Nanobody variants against Archease

The nanobody covers a surface of Archease from Terriglobia made of β-strands, their adjoining loops and one face of a helix. All structures and binding effects described here are computed predictions, and none is an experimental measurement.

Target sequence: MFEVLEHTADIGLRAWGETKEALFENAAIGMVSLAVDIADVEPRIAYPIAASGTDLDSLLVNWLSEVLYYLDAQHVVLRKFHVEQITAQNIVGQAWGEPRDPARHRPKLIIKGVTYHQLRIAEQPESWCAEVFLDI

Starting nanobody (VHH) sequence: EVQLVESGGGVVQPGGSLRLSCAASGFTFSDYSMSWVRQAPGKGPEWVSSIEGDYVFELYADSVKGRFTISRDNSKNTLYLQMNSLRPEDTALYYCAKEFRSPTLRFDYSSQGTLVTVSS

Structure prediction before any mutation:
């Protein structure tokens, strides 16, 4: 689950999950949906995502940055995400989508990067919440 | 200046074993997860395994589980990969990484890697 936060210099994304894994999955879906209309994206091809980091904040930034790299550099639109494992210094998962098709995949915002600006990840009584700002 | 130097590769027959080493310098080794990544001829890089600085977690790609064992010695700033039951599809150039990201394939610093060839 996610929602879009308004900010004068960039765009904020707020996401939730019952677990850290679900939070990361929902944040990825939220970010991609800001960049592309995912309604007609088929989750037909599996794409691996892995990253190391030094803490949970850096893992989230690196996770989302690798998703953005698929979109921008490899021209792949990802629609479904599964986090296999988050440890203190690593994240491993998979995503599903397909190569970008201009006829079916309507573009929206251009996202230049994922930032640490006002980044927050918090454990709440029955969920995890993250707020992350994207450079547009 | 961060430096990573891989060694221990070579030519082995299927079913054989090799132990790779990675000597690290220029950073506080124990603060970082370390990874092995391989690149087979004509293919993209593939994450193989990672081990955290406090030894708590070892992570493996499905293709190597049960055959490969990652380890580290923080007192010697050295990362290891024990490869057993080697198969022809394990033939690749093996790299260690201080920081690893896929699919960008970012390594904090470039190195030459060590070549493993599994062939009859």

Residues are numbered sequentially along each chain, without an antibody numbering scheme. Each design is made from, and compared with, the best one so far, called the parent sequence.

What does leucine in place of the binder's Ser102 do? It is predicted to leave binding about the same, so the parent sequence stays. Both residues form a backbone-to-backbone hydrogen bond with Ala50, in a target strand. That bond does not involve the side chain, which may explain why leucine is tolerated.

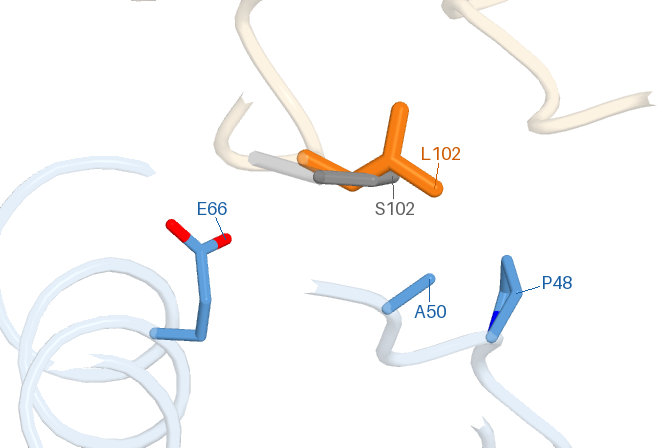
Leucine (new side chain, orange) in place of Ser102 (old side chain, gray), with target Pro48, Ala50 and Glu66 in blue. In every panel, a dashed line is a polar contact in that particular model; some don't hold up in repeat predictions, and the text doesn't count them.

How does a design fare with tryptophan in place of Tyr32 and threonine in place of Ser102? The pair is predicted to improve binding, and both edits enter the parent sequence. Tyr32 only grazes target Gln89, whereas the larger Trp32 rests against Thr54 in a target loop. Thr102 keeps the backbone bond to target Ala50 and adds one from its hydroxyl to that residue's backbone.

Elsewhere, binder Ser50 and Glu52 gain hydrogen bonds to target Asn90, binder Phe100 gains contact with target Ala51, and binder Thr104 stops packing against target Glu66. Either edit could be responsible for the improvement.

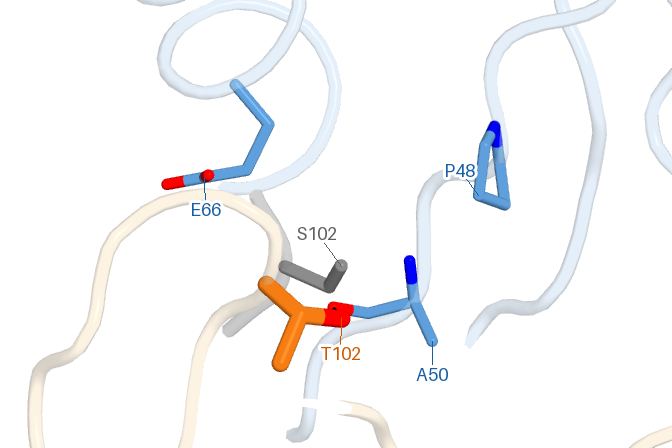
Threonine in place of Ser102, with target Pro48, Ala50 and Glu66.

What follows from leucine in place of the binder's Glu52? This is predicted to impair binding severely, and the edit is dropped. Glutamate hydrogen-bonds to target Thr87, Asn90 and the backbone of Gln89. Leucine's hydrocarbon side chain can make none of these bonds, a likely reason the design cannot be placed reliably on the target.

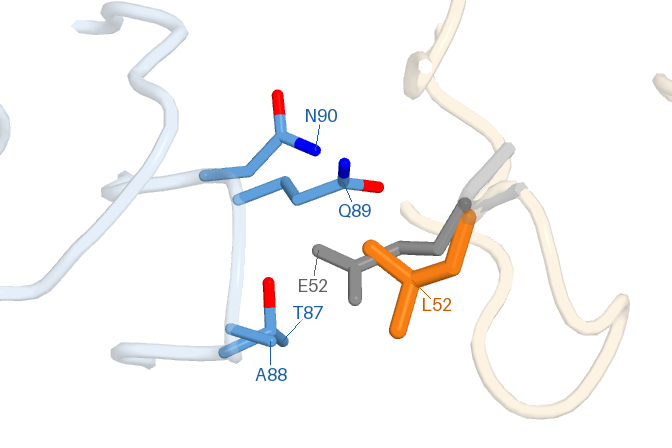
Leucine in place of Glu52, overlaid on the parent's pose, with target Thr87, Ala88, Gln89 and Asn90.

And alanine in place of Phe100? It is predicted to impair binding greatly, so phenylalanine stays. Phe100 lies along target Ala50, Ala51 and Ser52, with its backbone hydrogen-bonded to that serine. The alanine design has no dependable modelled position. Alanine could make the same backbone bonds, which suggests that the ring's packing is what is missed.

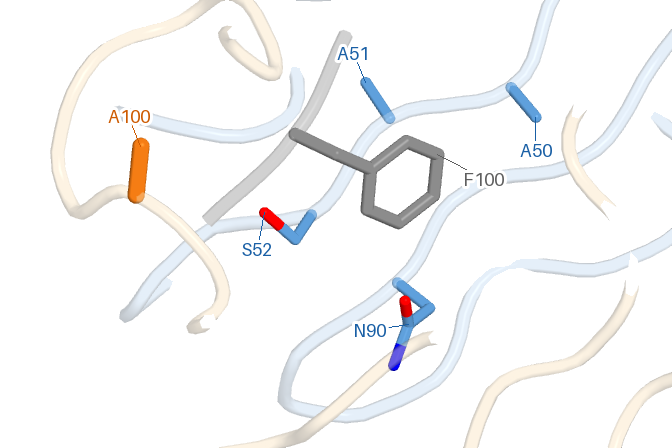
Alanine in place of Phe100, overlaid on the parent's pose, with target Ala50, Ala51, Ser52 and Asn90.

What about tyrosine in place of Phe100 with asparagine in place of Arg101? Together they are predicted to impair binding sharply, and neither is kept. In the parent sequence, Phe100 covers the target strand, while Arg101 lies against Asn62 and Glu66 of the target helix and forms a salt bridge with Glu66. The new contacts are uncertain. The added hydroxyl may fit poorly, or asparagine may suit the helix less well, but this design cannot separate the two.

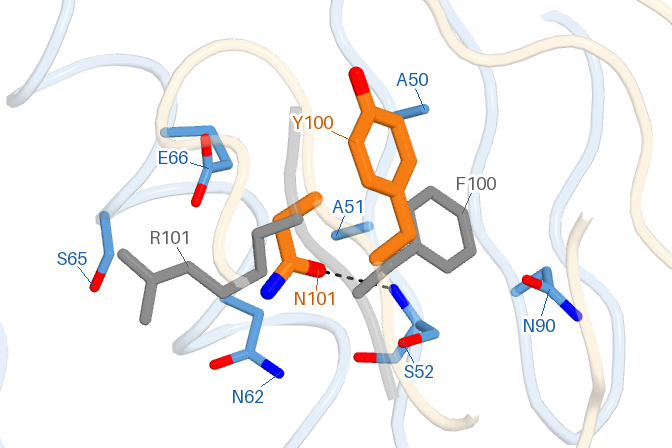
Tyrosine in place of Phe100 and asparagine in place of Arg101, with target residues including Ala50, Ser52, Asn62 and Glu66.

How does tyrosine in place of Thr102 compare? It is predicted to impair binding, and threonine remains. The ring reaches target Pro48 and the backbone bond to target Ala50 survives, but threonine's side-chain bond is gone. Binder Ser50 also loses its hydrogen bond to target Asn90, and binder Leu59 and Phe100 lose contact with target Thr87 and Ala50, respectively. The new packing apparently does not repay these losses.

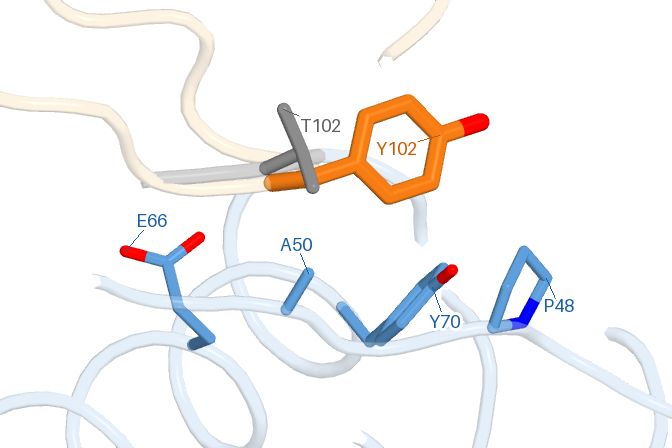
Tyrosine in place of Thr102, with target Pro48, Ala50, Glu66 and Tyr70.

What happens with leucine in place of the binder's Gly53? The edit is predicted to impair binding heavily and is set aside. Glycine only brushes target Gln89, so lost contacts do not explain why no convincing complex emerges. Leucine may crowd the site or strain a loop shape that glycine permits.

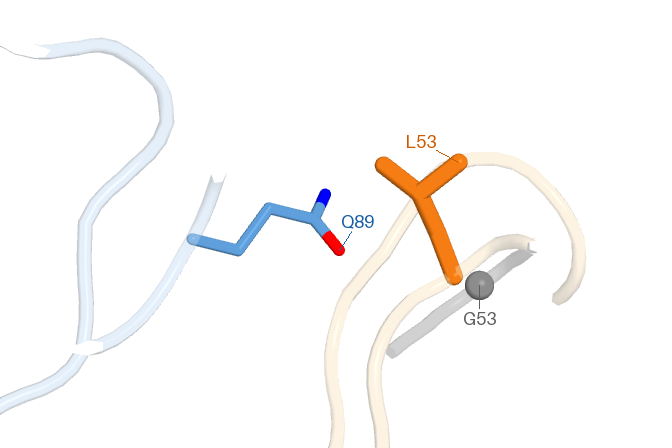
Leucine in place of Gly53, overlaid on the parent's pose, with target Gln89.

What comes of tryptophan in place of Glu52 alongside leucine in place of Thr102? The combination is predicted to impair binding severely, leaving the parent sequence unchanged. The design's placement is unresolved. It gives up both the carboxylate that bonds to target Thr87, Gln89 and Asn90 and the hydroxyl that bonds to target Ala50. The earlier single edit at Glu52 makes that position a suspect, though both edits may contribute.

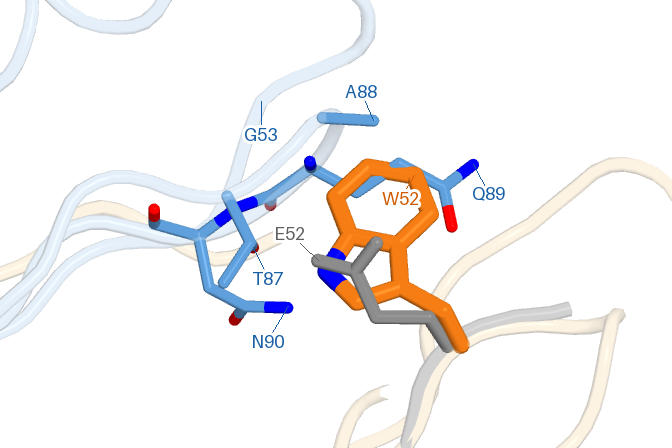
Tryptophan in place of Glu52, overlaid on the parent's pose, with target residues including Thr87, Gln89 and Asn90.

What is the effect of isoleucine in place of Thr104? It is predicted to impair binding greatly and is not retained. Thr104 hydrogen-bonds to target Glu66 through both backbone and side chain, and leans on target Tyr69. Isoleucine yields no trustworthy arrangement. It is branched like threonine but offers the carboxylate a hydrocarbon instead of a hydroxyl, which is probably the cost.

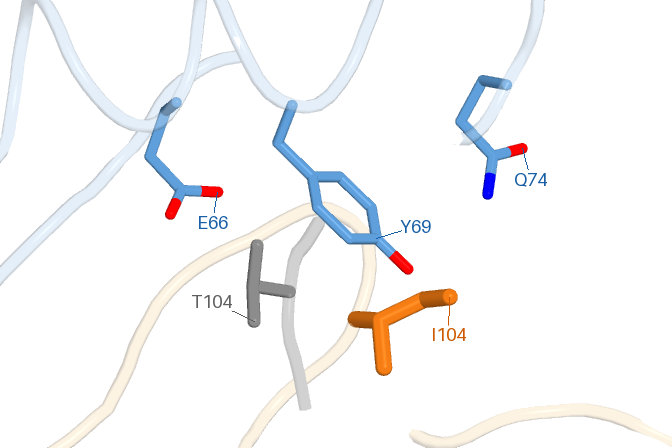
Isoleucine in place of Thr104, with target Glu66, Tyr69 and Gln74.

How do threonine in place of Phe100 and leucine in place of Thr104 fare? They are predicted to impair binding by a wide margin, and both are discarded. The design lacks the ring that covers the target strand and the hydroxyl that bonds to target Glu66, and its own contacts cannot be assigned. Given the single edits at these positions, either loss might suffice.

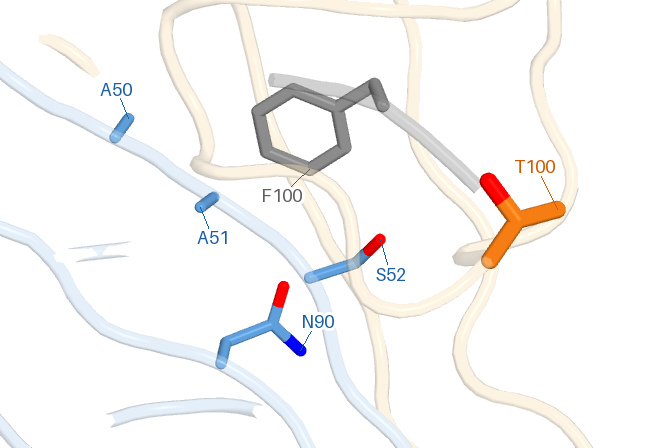
Threonine in place of Phe100, overlaid on the parent's pose, with target Ala50, Ala51, Ser52 and Asn90.

What does glycine in place of Pro103 do? It is predicted to impair binding drastically, so proline stays. Proline nestles against Glu66, Tyr69 and Tyr70 on the target helix, while the glycine design finds no reliable position. Glycine removes that packing surface and frees a backbone that proline constrains, and both effects could matter.

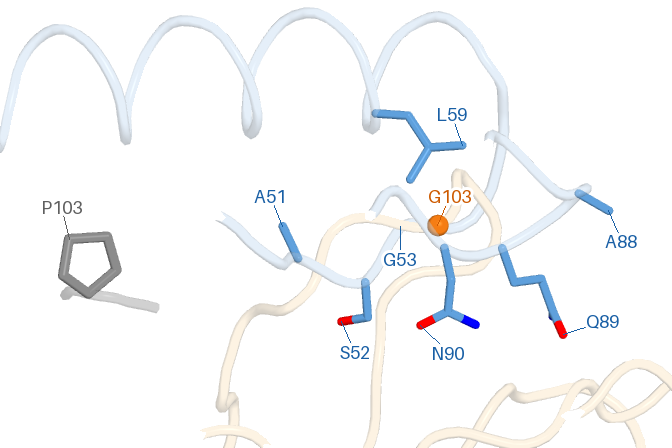
Glycine in place of Pro103, with target residues including Ala51, Ser52, Gln89 and Asn90.

And arginine in place of Thr102? This edit is predicted to impair binding and is left out. Arginine lies against target Pro48 and Ala50 and preserves the backbone pairing, but lacks threonine's extra bond. Binder Trp47 loses contact with target Ala50 and Val92, and binder Ser50 loses its bond to target Asn90. As with tyrosine, added local packing seems to come at the expense of other contacts.

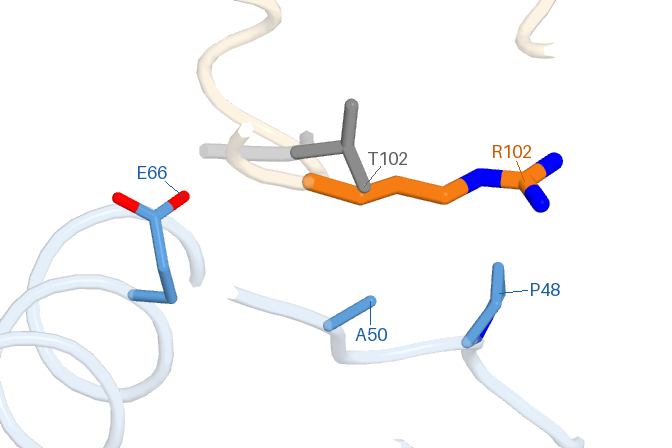
Arginine in place of Thr102, with target Pro48, Ala50 and Glu66.

What about serine in place of Thr104? Serine is predicted to improve binding and joins the parent sequence. It retains both hydrogen bonds to target Glu66 and the contact with target Tyr69. Set beside isoleucine, it suggests that the hydroxyl matters and the methyl group is dispensable. The unchanged contacts do not explain the gain itself.

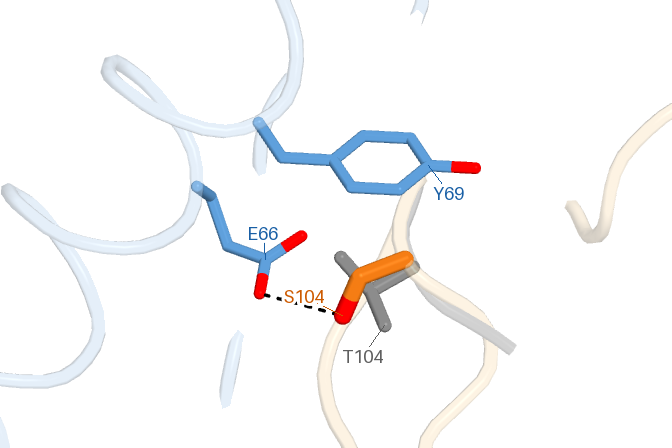
Serine in place of Thr104, with target Glu66 and Tyr69.

What results from asparagine in place of the binder's Ser50 and serine in place of Pro103? The two are predicted to impair binding strongly, and neither carries forward. Ser50 hydrogen-bonds to target Asn90 and Pro103 fits against the target helix, but no credible complex forms with their replacements. Losing proline is a plausible cause, as with glycine, although the longer asparagine may also interfere.

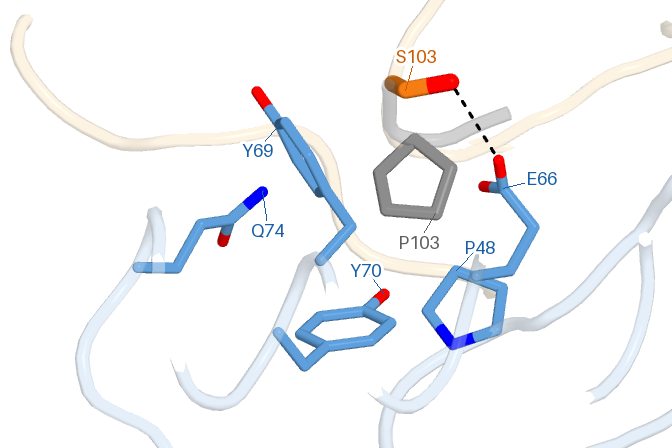
Serine in place of Pro103, with target residues including Glu66, Tyr69 and Tyr70.

How does threonine in place of Arg101 compare? It is predicted to improve binding and is carried forward. Both residues sit against target Ala51, Asn62 and Glu66, but a hydrogen bond to Glu66 replaces the salt bridge. A positive charge therefore appears unnecessary, and compact threonine may be easier to hold in position than flexible arginine.

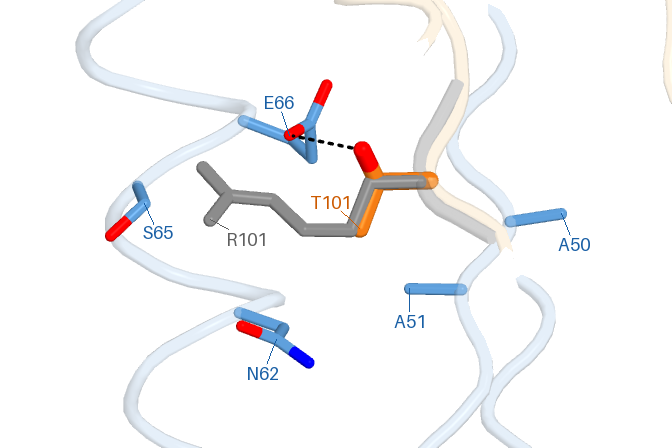
Threonine in place of Arg101, with target residues including Ala51, Asn62 and Glu66.

The best design overall carries Trp32, Thr101, Thr102 and Ser104. Its interface is modelled with confidence, and it is predicted to bind far better than the start.

Final sequence: EVQLVESGGGVVQPGGSLRLSCAASGFTFSDWSMSWVRQAPGKGPEWVSSIEGDYVFELYADSVKGRFTISRDNSKNTLYLQMNSLRPEDTALYYCAKEFTTPSLRFDYSSQGTLVTVSS

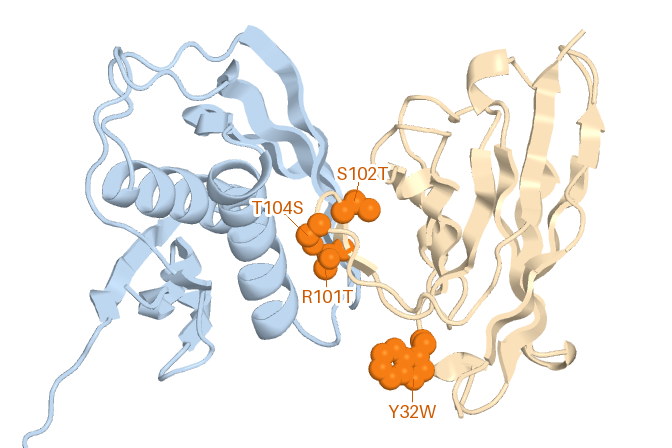
The final complex, with the target pale blue, the binder pale orange and side chains that differ from the start as orange spheres.

What does this target want from a binder? Along the target strand from Ala50 to Ser52, the predictions favor backbone pairing, supported by a phenylalanine ring at binder position 100 and a small hydroxyl side chain at 102. Against the helix, they favor proline at 103, flanked by threonine at 101 and serine at 104, both bonding to target Glu66. Around target Thr87 to Asn90, they favor the polar network of binder Ser33, Ser50 and Glu52, with glycine at 53. Binder Trp32 adds packing, though its separate benefit is untested.

The predictions disfavor hydrophobic replacements at binder positions 52 and 104, leucine at 53, tyrosine or arginine at 102, and removal of the rings at 100 and 103.